A proline, set just where a loop turns into a helix, marks this binding site on the transcription-repair coupling factor from Chitinophagaceae. It shares the surface with valines, leucines and several charged side chains, and a 77-residue minibinder faces them with its second and third helices.

The target's sequence is: MELKNSFVHHVYFWLKNPESKEDLQKLVEGLQVLSVVKEIKAFHIGKPAPTNREVIDSSYAVSWLNVFETEEDERIYQSHPLHLKFIADYSMLWQKVIVYDSLQF

The binder starts as: SSPLLRYARRAFRRYSREDEDERETAENAVDYLERLYRRNGGDENDEAVRRAVRLAIDAIYYYYQYYRRNRRRHHQQ

Computed backbone of the complex, before any changes:
Amino acid sequence: MELKNSFVHHVYFWLKNPESKEDLQKLVEGLQVLSVVKEIKAFHIGKPAPTNREVIDSSYAVSWLNVFETEEDERIYQSHPLHLKFIADYSMLWQKVIVYDSLQF
Amino acid sequence: SSPLLRYARRAFRRYSREDEDERETAENAVDYLERLYRRNGGDENDEAVRRAVRLAIDAIYYYYQYYRRNRRRHHQQ
């Protein structure tokens, strides 16, 4: 089944302490709470899969995938108080994030 | 159903009673907590379940207070 008329917001997190199971658990818990924002049409919280090819970057700790119906919904999400609270409560856990935003052709 | 989950559900209803967006967000929080509770064997004393309930209540309360504060400012103008 194809995602149609969608905005995909995909975030990869690298932890300051990549070996800390506690920090990983905290970040995932924060994302689980954040996932309740109604504008998020669908989401996935993931870890690197056990795949190994030269083109695969598995160096991240957490993958946070979001599907929105529109760009406006993603803007609402970005300024949503639960998103602001998530950043305030959890941003000290990561050293780096990479974001890929994409529209459907 | 769990007393802890009933408490959370009651709190979410109180906070979101007047706005459909707040209500949908609160219902998503209930759904998350119910799935987590079932996944952990329906154990009220499970540390992960209890922490998740606390975090969700704190988040929904924060969300409701944020909208009440902003709505009051704009509504009076």

The binder's helix 2 lies against target Q32, V36 and K38, while helix 3 runs from target E29 to K85 and the proline, P81. Each trial makes one or more swaps in the baseline, the best binder so far. The structures and outcomes described here are all computed, with each effect judged at the predicted interface and none measured.

What happens with E24→K/D58→L? On the binder's helix 2, E24 forms a salt bridge with target K38, while D58 on helix 3 only grazes target K85. Predicted binding is far weaker, and the variant has no reliable placement on the target. A lysine facing K38 would trade attraction for repulsion, though the effects of the two swaps cannot be separated.

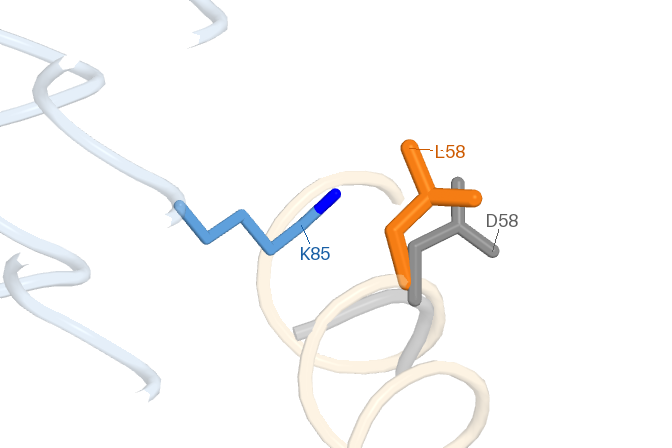
D58→L is overlaid on the baseline's pose near target K85, with the old side chain gray, the new one orange and the target residue blue. Only one of the repeated predictions is pictured each time, with dashes for its possible hydrogen bonds; the discussion ignores those that don't recur across predictions.

How does T25→S/Y32→K fare? Both sit on helix 2, where T25 rests against target V36 and Y32 lies along target Q32 and hydrogen-bonds to it. The pair is predicted to diminish binding sharply, leaving the binder's position uncertain. Serine lacks threonine's methyl group and lysine lacks tyrosine's ring, so either may give up useful packing.

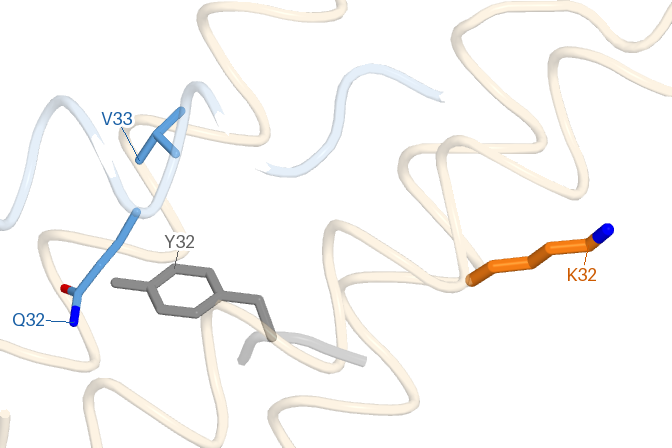
Y32→K is overlaid on the baseline's pose beside target Q32 and V33.

What does Y62→D do on helix 3, where the tyrosine leans on target P81 and K85? Predicted binding is much weaker, with no clear bound arrangement. An aspartate could in principle pair with the lysine, but the likelier need here is a broad ring to cover the proline and the lysine's carbon chain.

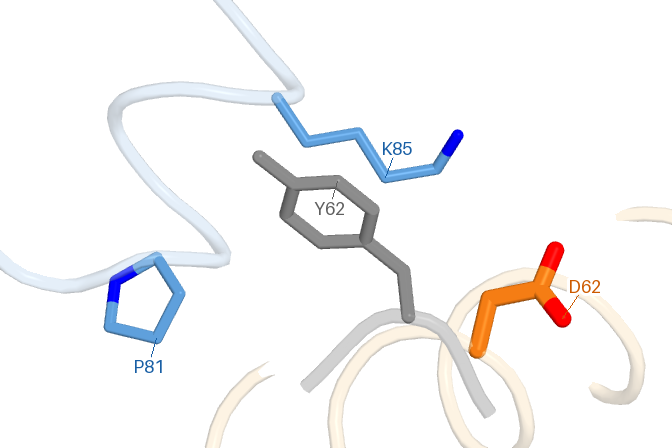
Y62→D appears on the baseline's pose with target P81 and K85.

What about L55→D, at a helix 3 leucine that just brushes target E29, V33 and Y90? This swap is predicted to diminish binding greatly, and no dependable pose emerges. It probably puts a negative charge too near E29 and the nonpolar V33. Even a light contact can restrict which side chains fit.

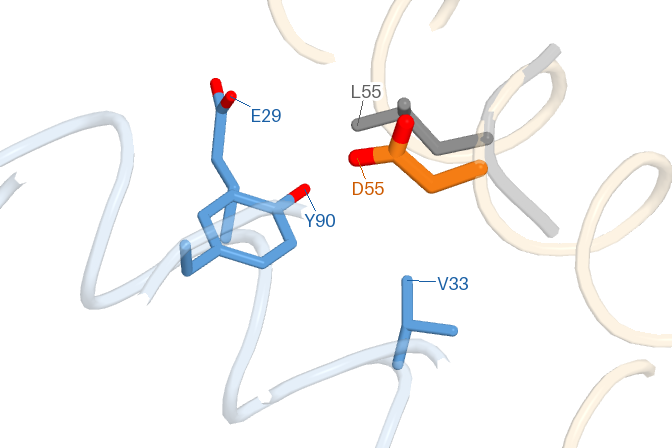
L55→D is laid onto the baseline's pose among target E29, V33 and Y90.

How does the binder respond to D58→W, which replaces the aspartate skimming target K85 with a large aromatic ring? Predicted binding is far weaker, and the new contacts cannot be trusted. As with the earlier leucine, removing a negative charge near K85 may be costly, and the ring may also be hard to accommodate.

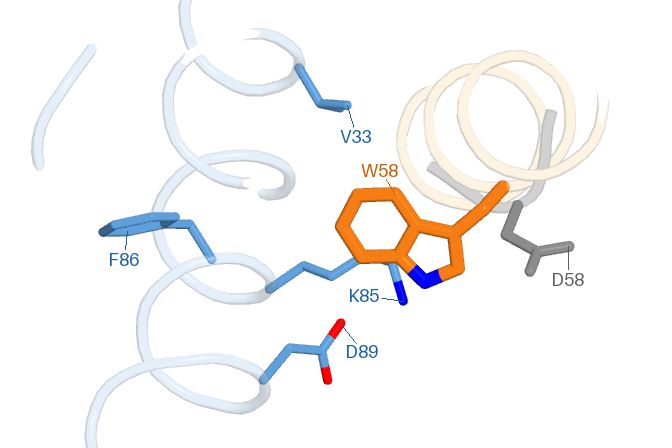
D58→W is laid onto the baseline's pose near target V33, K85, F86 and D89.

What follows from Y32→Q, given that the binder's tyrosine both touches and hydrogen-bonds to target Q32? The swap is predicted to diminish binding steeply, and the binder finds no convincing position. Glutamine can also form hydrogen bonds, which suggests that the tyrosine's flat, largely nonpolar surface is an important part of its contribution.

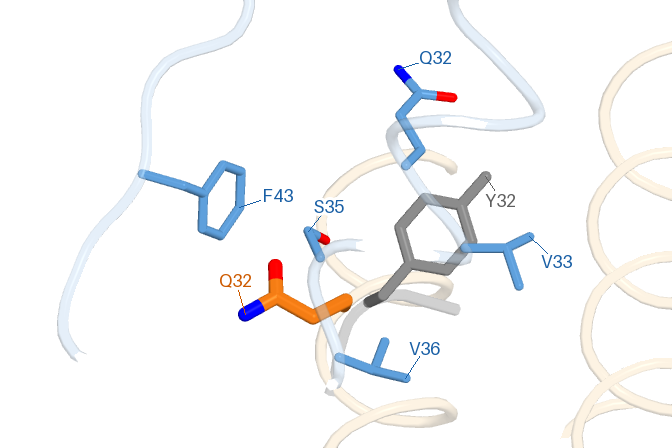
Y32→Q is shown with target Q32, V33, S35, V36 and F43.

Where does A59→D/Y66→W lead? On helix 3, A59 sits against target K85 and Y66 against target P81. Predicted binding is much weaker, and the modelled arrangement is unreliable. Aspartate may force a charge into a snug space, or tryptophan may crowd the proline, but this trial cannot say which.

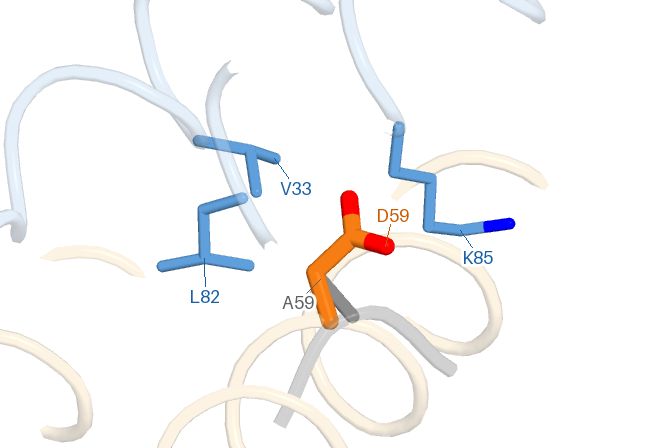
A59→D is shown beside target V33, L82 and K85.

And R51→M/Y66→F? The binder's R51, on helix 3, makes a salt bridge with target E29, while Y66 meets target P81. Together the swaps are predicted to diminish binding severely, with no well-defined pose. Methionine cannot keep the salt bridge, which is a plausible cause, although losing the tyrosine's hydroxyl may matter too.

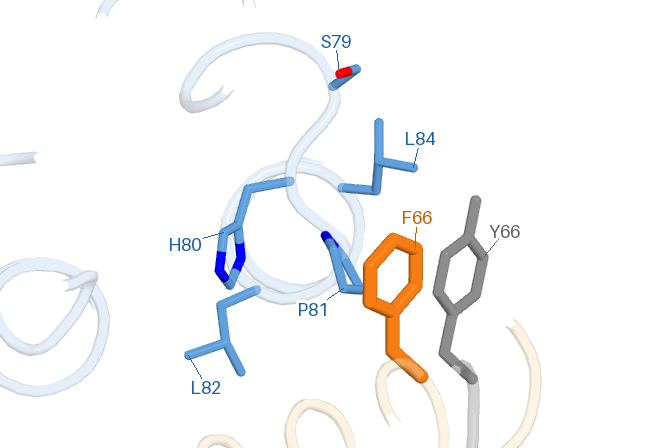
Y66→F is overlaid on the baseline's pose near target H80, P81, L82 and L84.

What comes of I60→F/Y67→W, at two helix 3 positions with no consistent contact with the target? Predicted binding is far stronger, and this variant becomes the baseline. F60 reaches target V36 and L82, and binder T25 gains a hydrogen bond to the backbone of target K38, while W67 makes no lasting contact. A ring bridging two nonpolar target residues is an appealing explanation, but neither swap is tested alone.

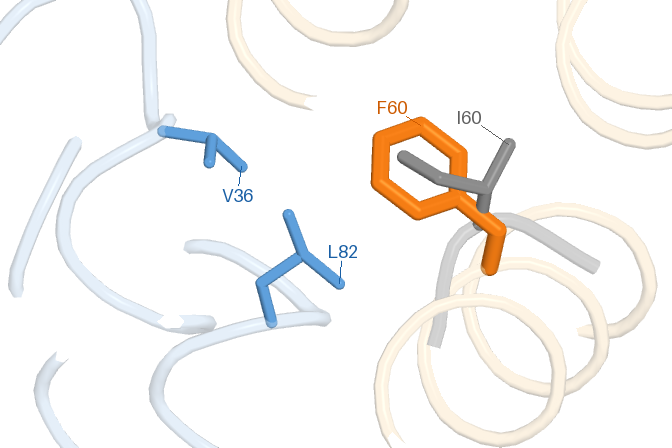
I60→F is shown with target V36 and L82.

How does Y32→L play out on this baseline, where the tyrosine still lies against target Q32 and hydrogen-bonds to it? Predicted binding is weaker, so the tyrosine stays. Leucine touches target Q32 and V36 but cannot make the hydrogen bond, and binder F60 loses contact with target L82. Taken with the glutamine result, this suggests that the position wants both a ring and a polar tip.

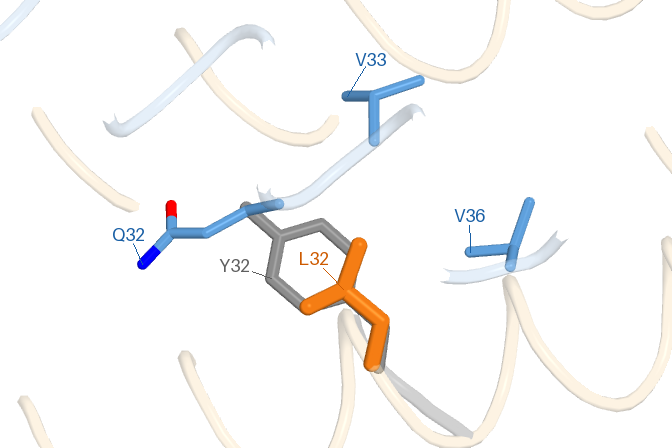
Y32→L is shown beside target Q32, V33 and V36.

What is the effect of Y62→F, which takes the hydroxyl off the ring resting on target P81 and K85? Predicted binding is essentially unchanged, and the swap is not kept. Phenylalanine holds the same contacts. Set beside the aspartate trial, this implies that the ring does the work and the hydroxyl is dispensable.

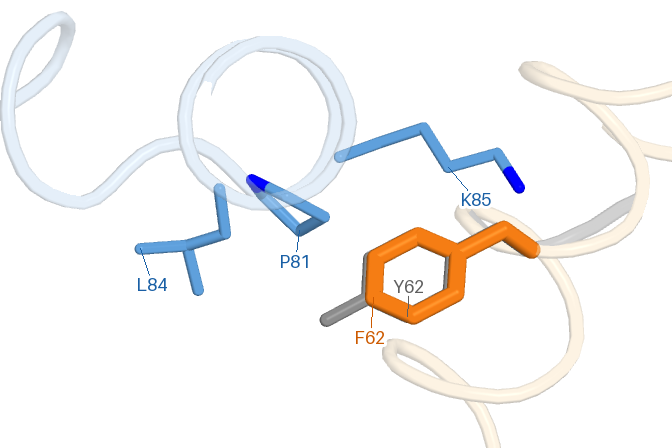
Y62→F is shown with target P81, L84 and K85.

What does L55→N/D58→F bring? In the current baseline, L55 lies against target E29, and D58 forms a salt bridge with target K85 while sitting near the similarly charged target D89. The pair is predicted to diminish binding greatly. N55 only skims E29 and Y90, and F58 hardly reaches K85. Both the leucine's packing and the salt bridge are gone, and either loss could be responsible.

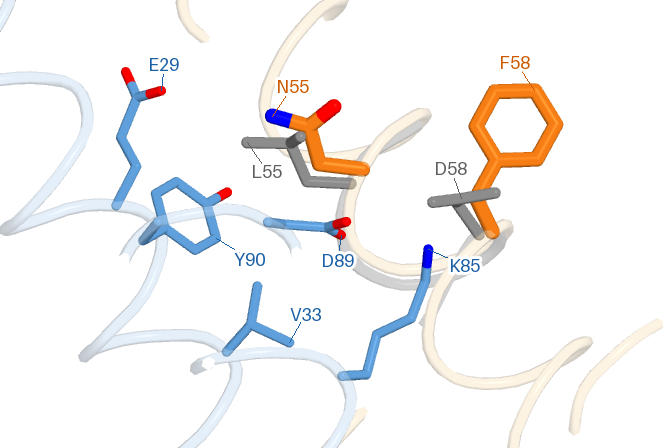
L55→N/D58→F is shown among target E29, V33, K85, D89 and Y90.

How about T25→D/R54→P? T25 touches target V36 and hydrogen-bonds to the backbone of target K38, whereas R54, on helix 3, has no regular partner on the target. Predicted binding is about the same, and the baseline stands. D25 keeps the backbone bond, rests on K38 and adds a hydrogen bond to target H80, though it lies near the negative target E39. Binder E24 also regains its salt bridge with K38. Proline tends to disrupt helices, so a gain and a cost may be cancelling.

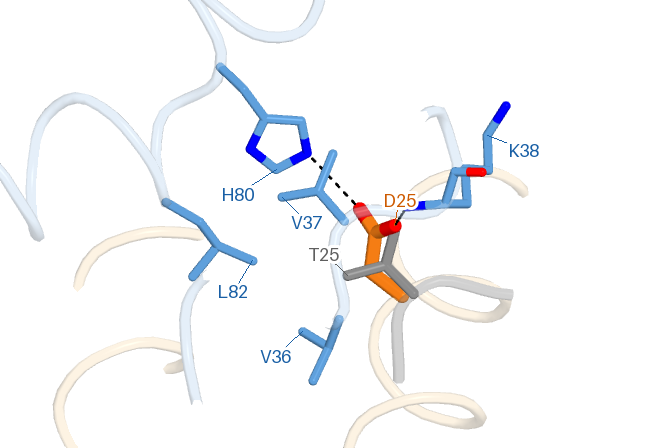
T25→D is shown with target V36, V37, K38, H80 and L82.

What happens when A52→M lengthens a helix 3 side chain that makes no sustained contact with the target? Predicted binding holds roughly level, so the alanine remains. The methionine does reach target E29, but a flexible nonpolar chain against a charged residue probably offers little. An added contact need not mean an added benefit.

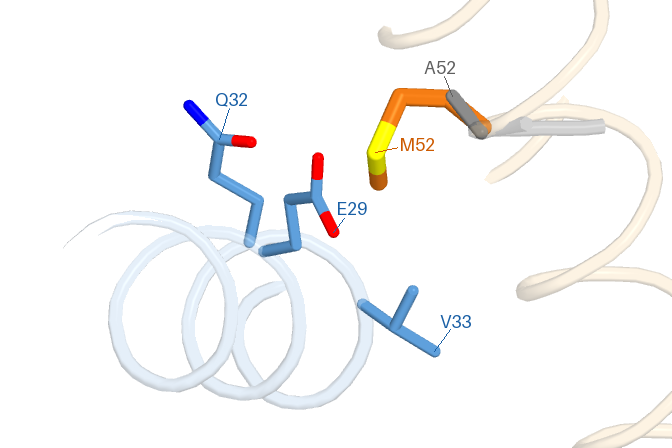
A52→M is shown near target E29, Q32 and V33.

What does L55→Y do, putting an aromatic ring where leucine meets target E29? Predicted binding is far weaker. The tyrosine leaves E29, presses against target V33, K85, D89 and Y90, and hydrogen-bonds to D89, so its contacts alone do not explain the result. With aspartate and asparagine variants also faring poorly, the position may need leucine's moderate size as well as its nonpolar character.

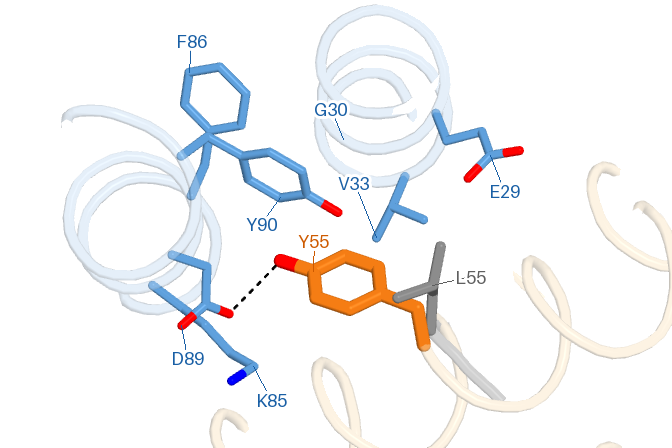
L55→Y is shown among target E29, V33, K85, D89 and Y90.

What about T25→D by itself, replacing the threonine that meets target V36 and the backbone of target K38? It is predicted to boost binding and joins the baseline. As before, D25 lies on K38 and hydrogen-bonds to its backbone and to target H80, while binder E24 recovers its salt bridge. These gains apparently outweigh the nearby negative charge of target E39. The comparison also suggests that R54→P offset the benefit in the paired trial.

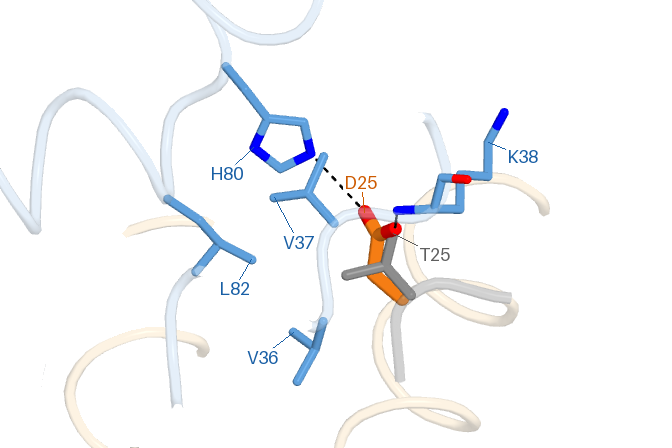
T25→D is shown beside target V36, V37, K38, H80 and L82.

How does V30→M/Y62→F turn out? V30, on helix 2, has no persistent contact with the target, while Y62 covers target P81 and K85. Predicted binding is stronger, and both swaps are carried forward. M30 still has no regular target partner and F62 keeps the tyrosine's contacts, so the interface offers no clear reason. Y62→F alone was neutral on an earlier baseline, which hints at a role for methionine or for the combination without settling it.

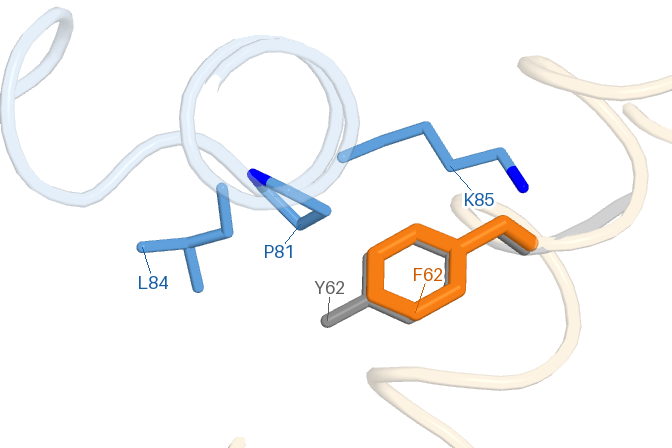
Y62→F is shown next to target P81, L84 and K85.

The best design overall carries T25→D/V30→M/I60→F/Y62→F/Y67→W, and its predicted binding is far stronger than that of the starting binder.

Its sequence is: SSPLLRYARRAFRRYSREDEDEREDAENAMDYLERLYRRNGGDENDEAVRRAVRLAIDAFYFYYQYWRRNRRRHHQQ

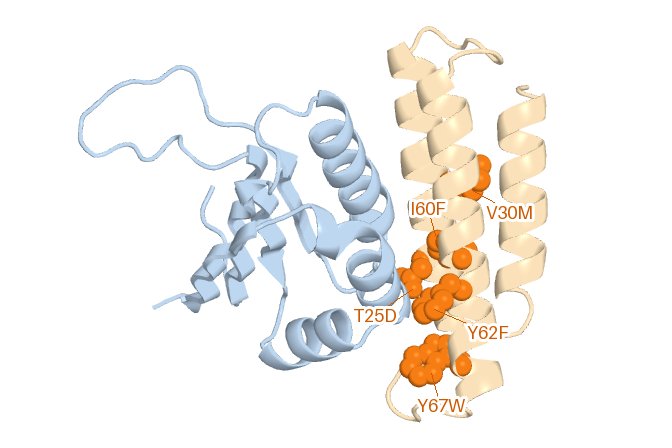
The whole final complex is shown with the target pale blue, the binder pale orange and the side chains that differ from the start as orange spheres.

Against this target, the predictions favor aromatic rings on helix 3 covering the proline and its nonpolar neighbors. In the best design, binder F62, Y63, Y66 and now W67 all meet target P81, with Y63 also hydrogen-bonding to target H80, while binder F60 spans target V36 and L82. Position 62 accepts either phenylalanine or tyrosine. Elsewhere on the binder, position 32 does best as a tyrosine against target Q32, position 55 does best as a leucine beside target E29, and N28 and A29 sit on target V36.

Around this packing, the predictions favor matched charges and hydrogen bonds. Binder D21 and E24 pair with target K38, and an aspartate at binder position 25 links that lysine's backbone to target H80. On helix 3, R51 pairs with target E29 and D58 with target K85.

The predictions disfavor an aspartate at binder position 55 or 62, a tyrosine at 55, a large nonpolar residue at 58, and loss of the tyrosine at 32. Reversing the charge at 24, removing it at 51, adding one at 59 or altering Y66 also calls for caution, although each of those swaps is seen only alongside another.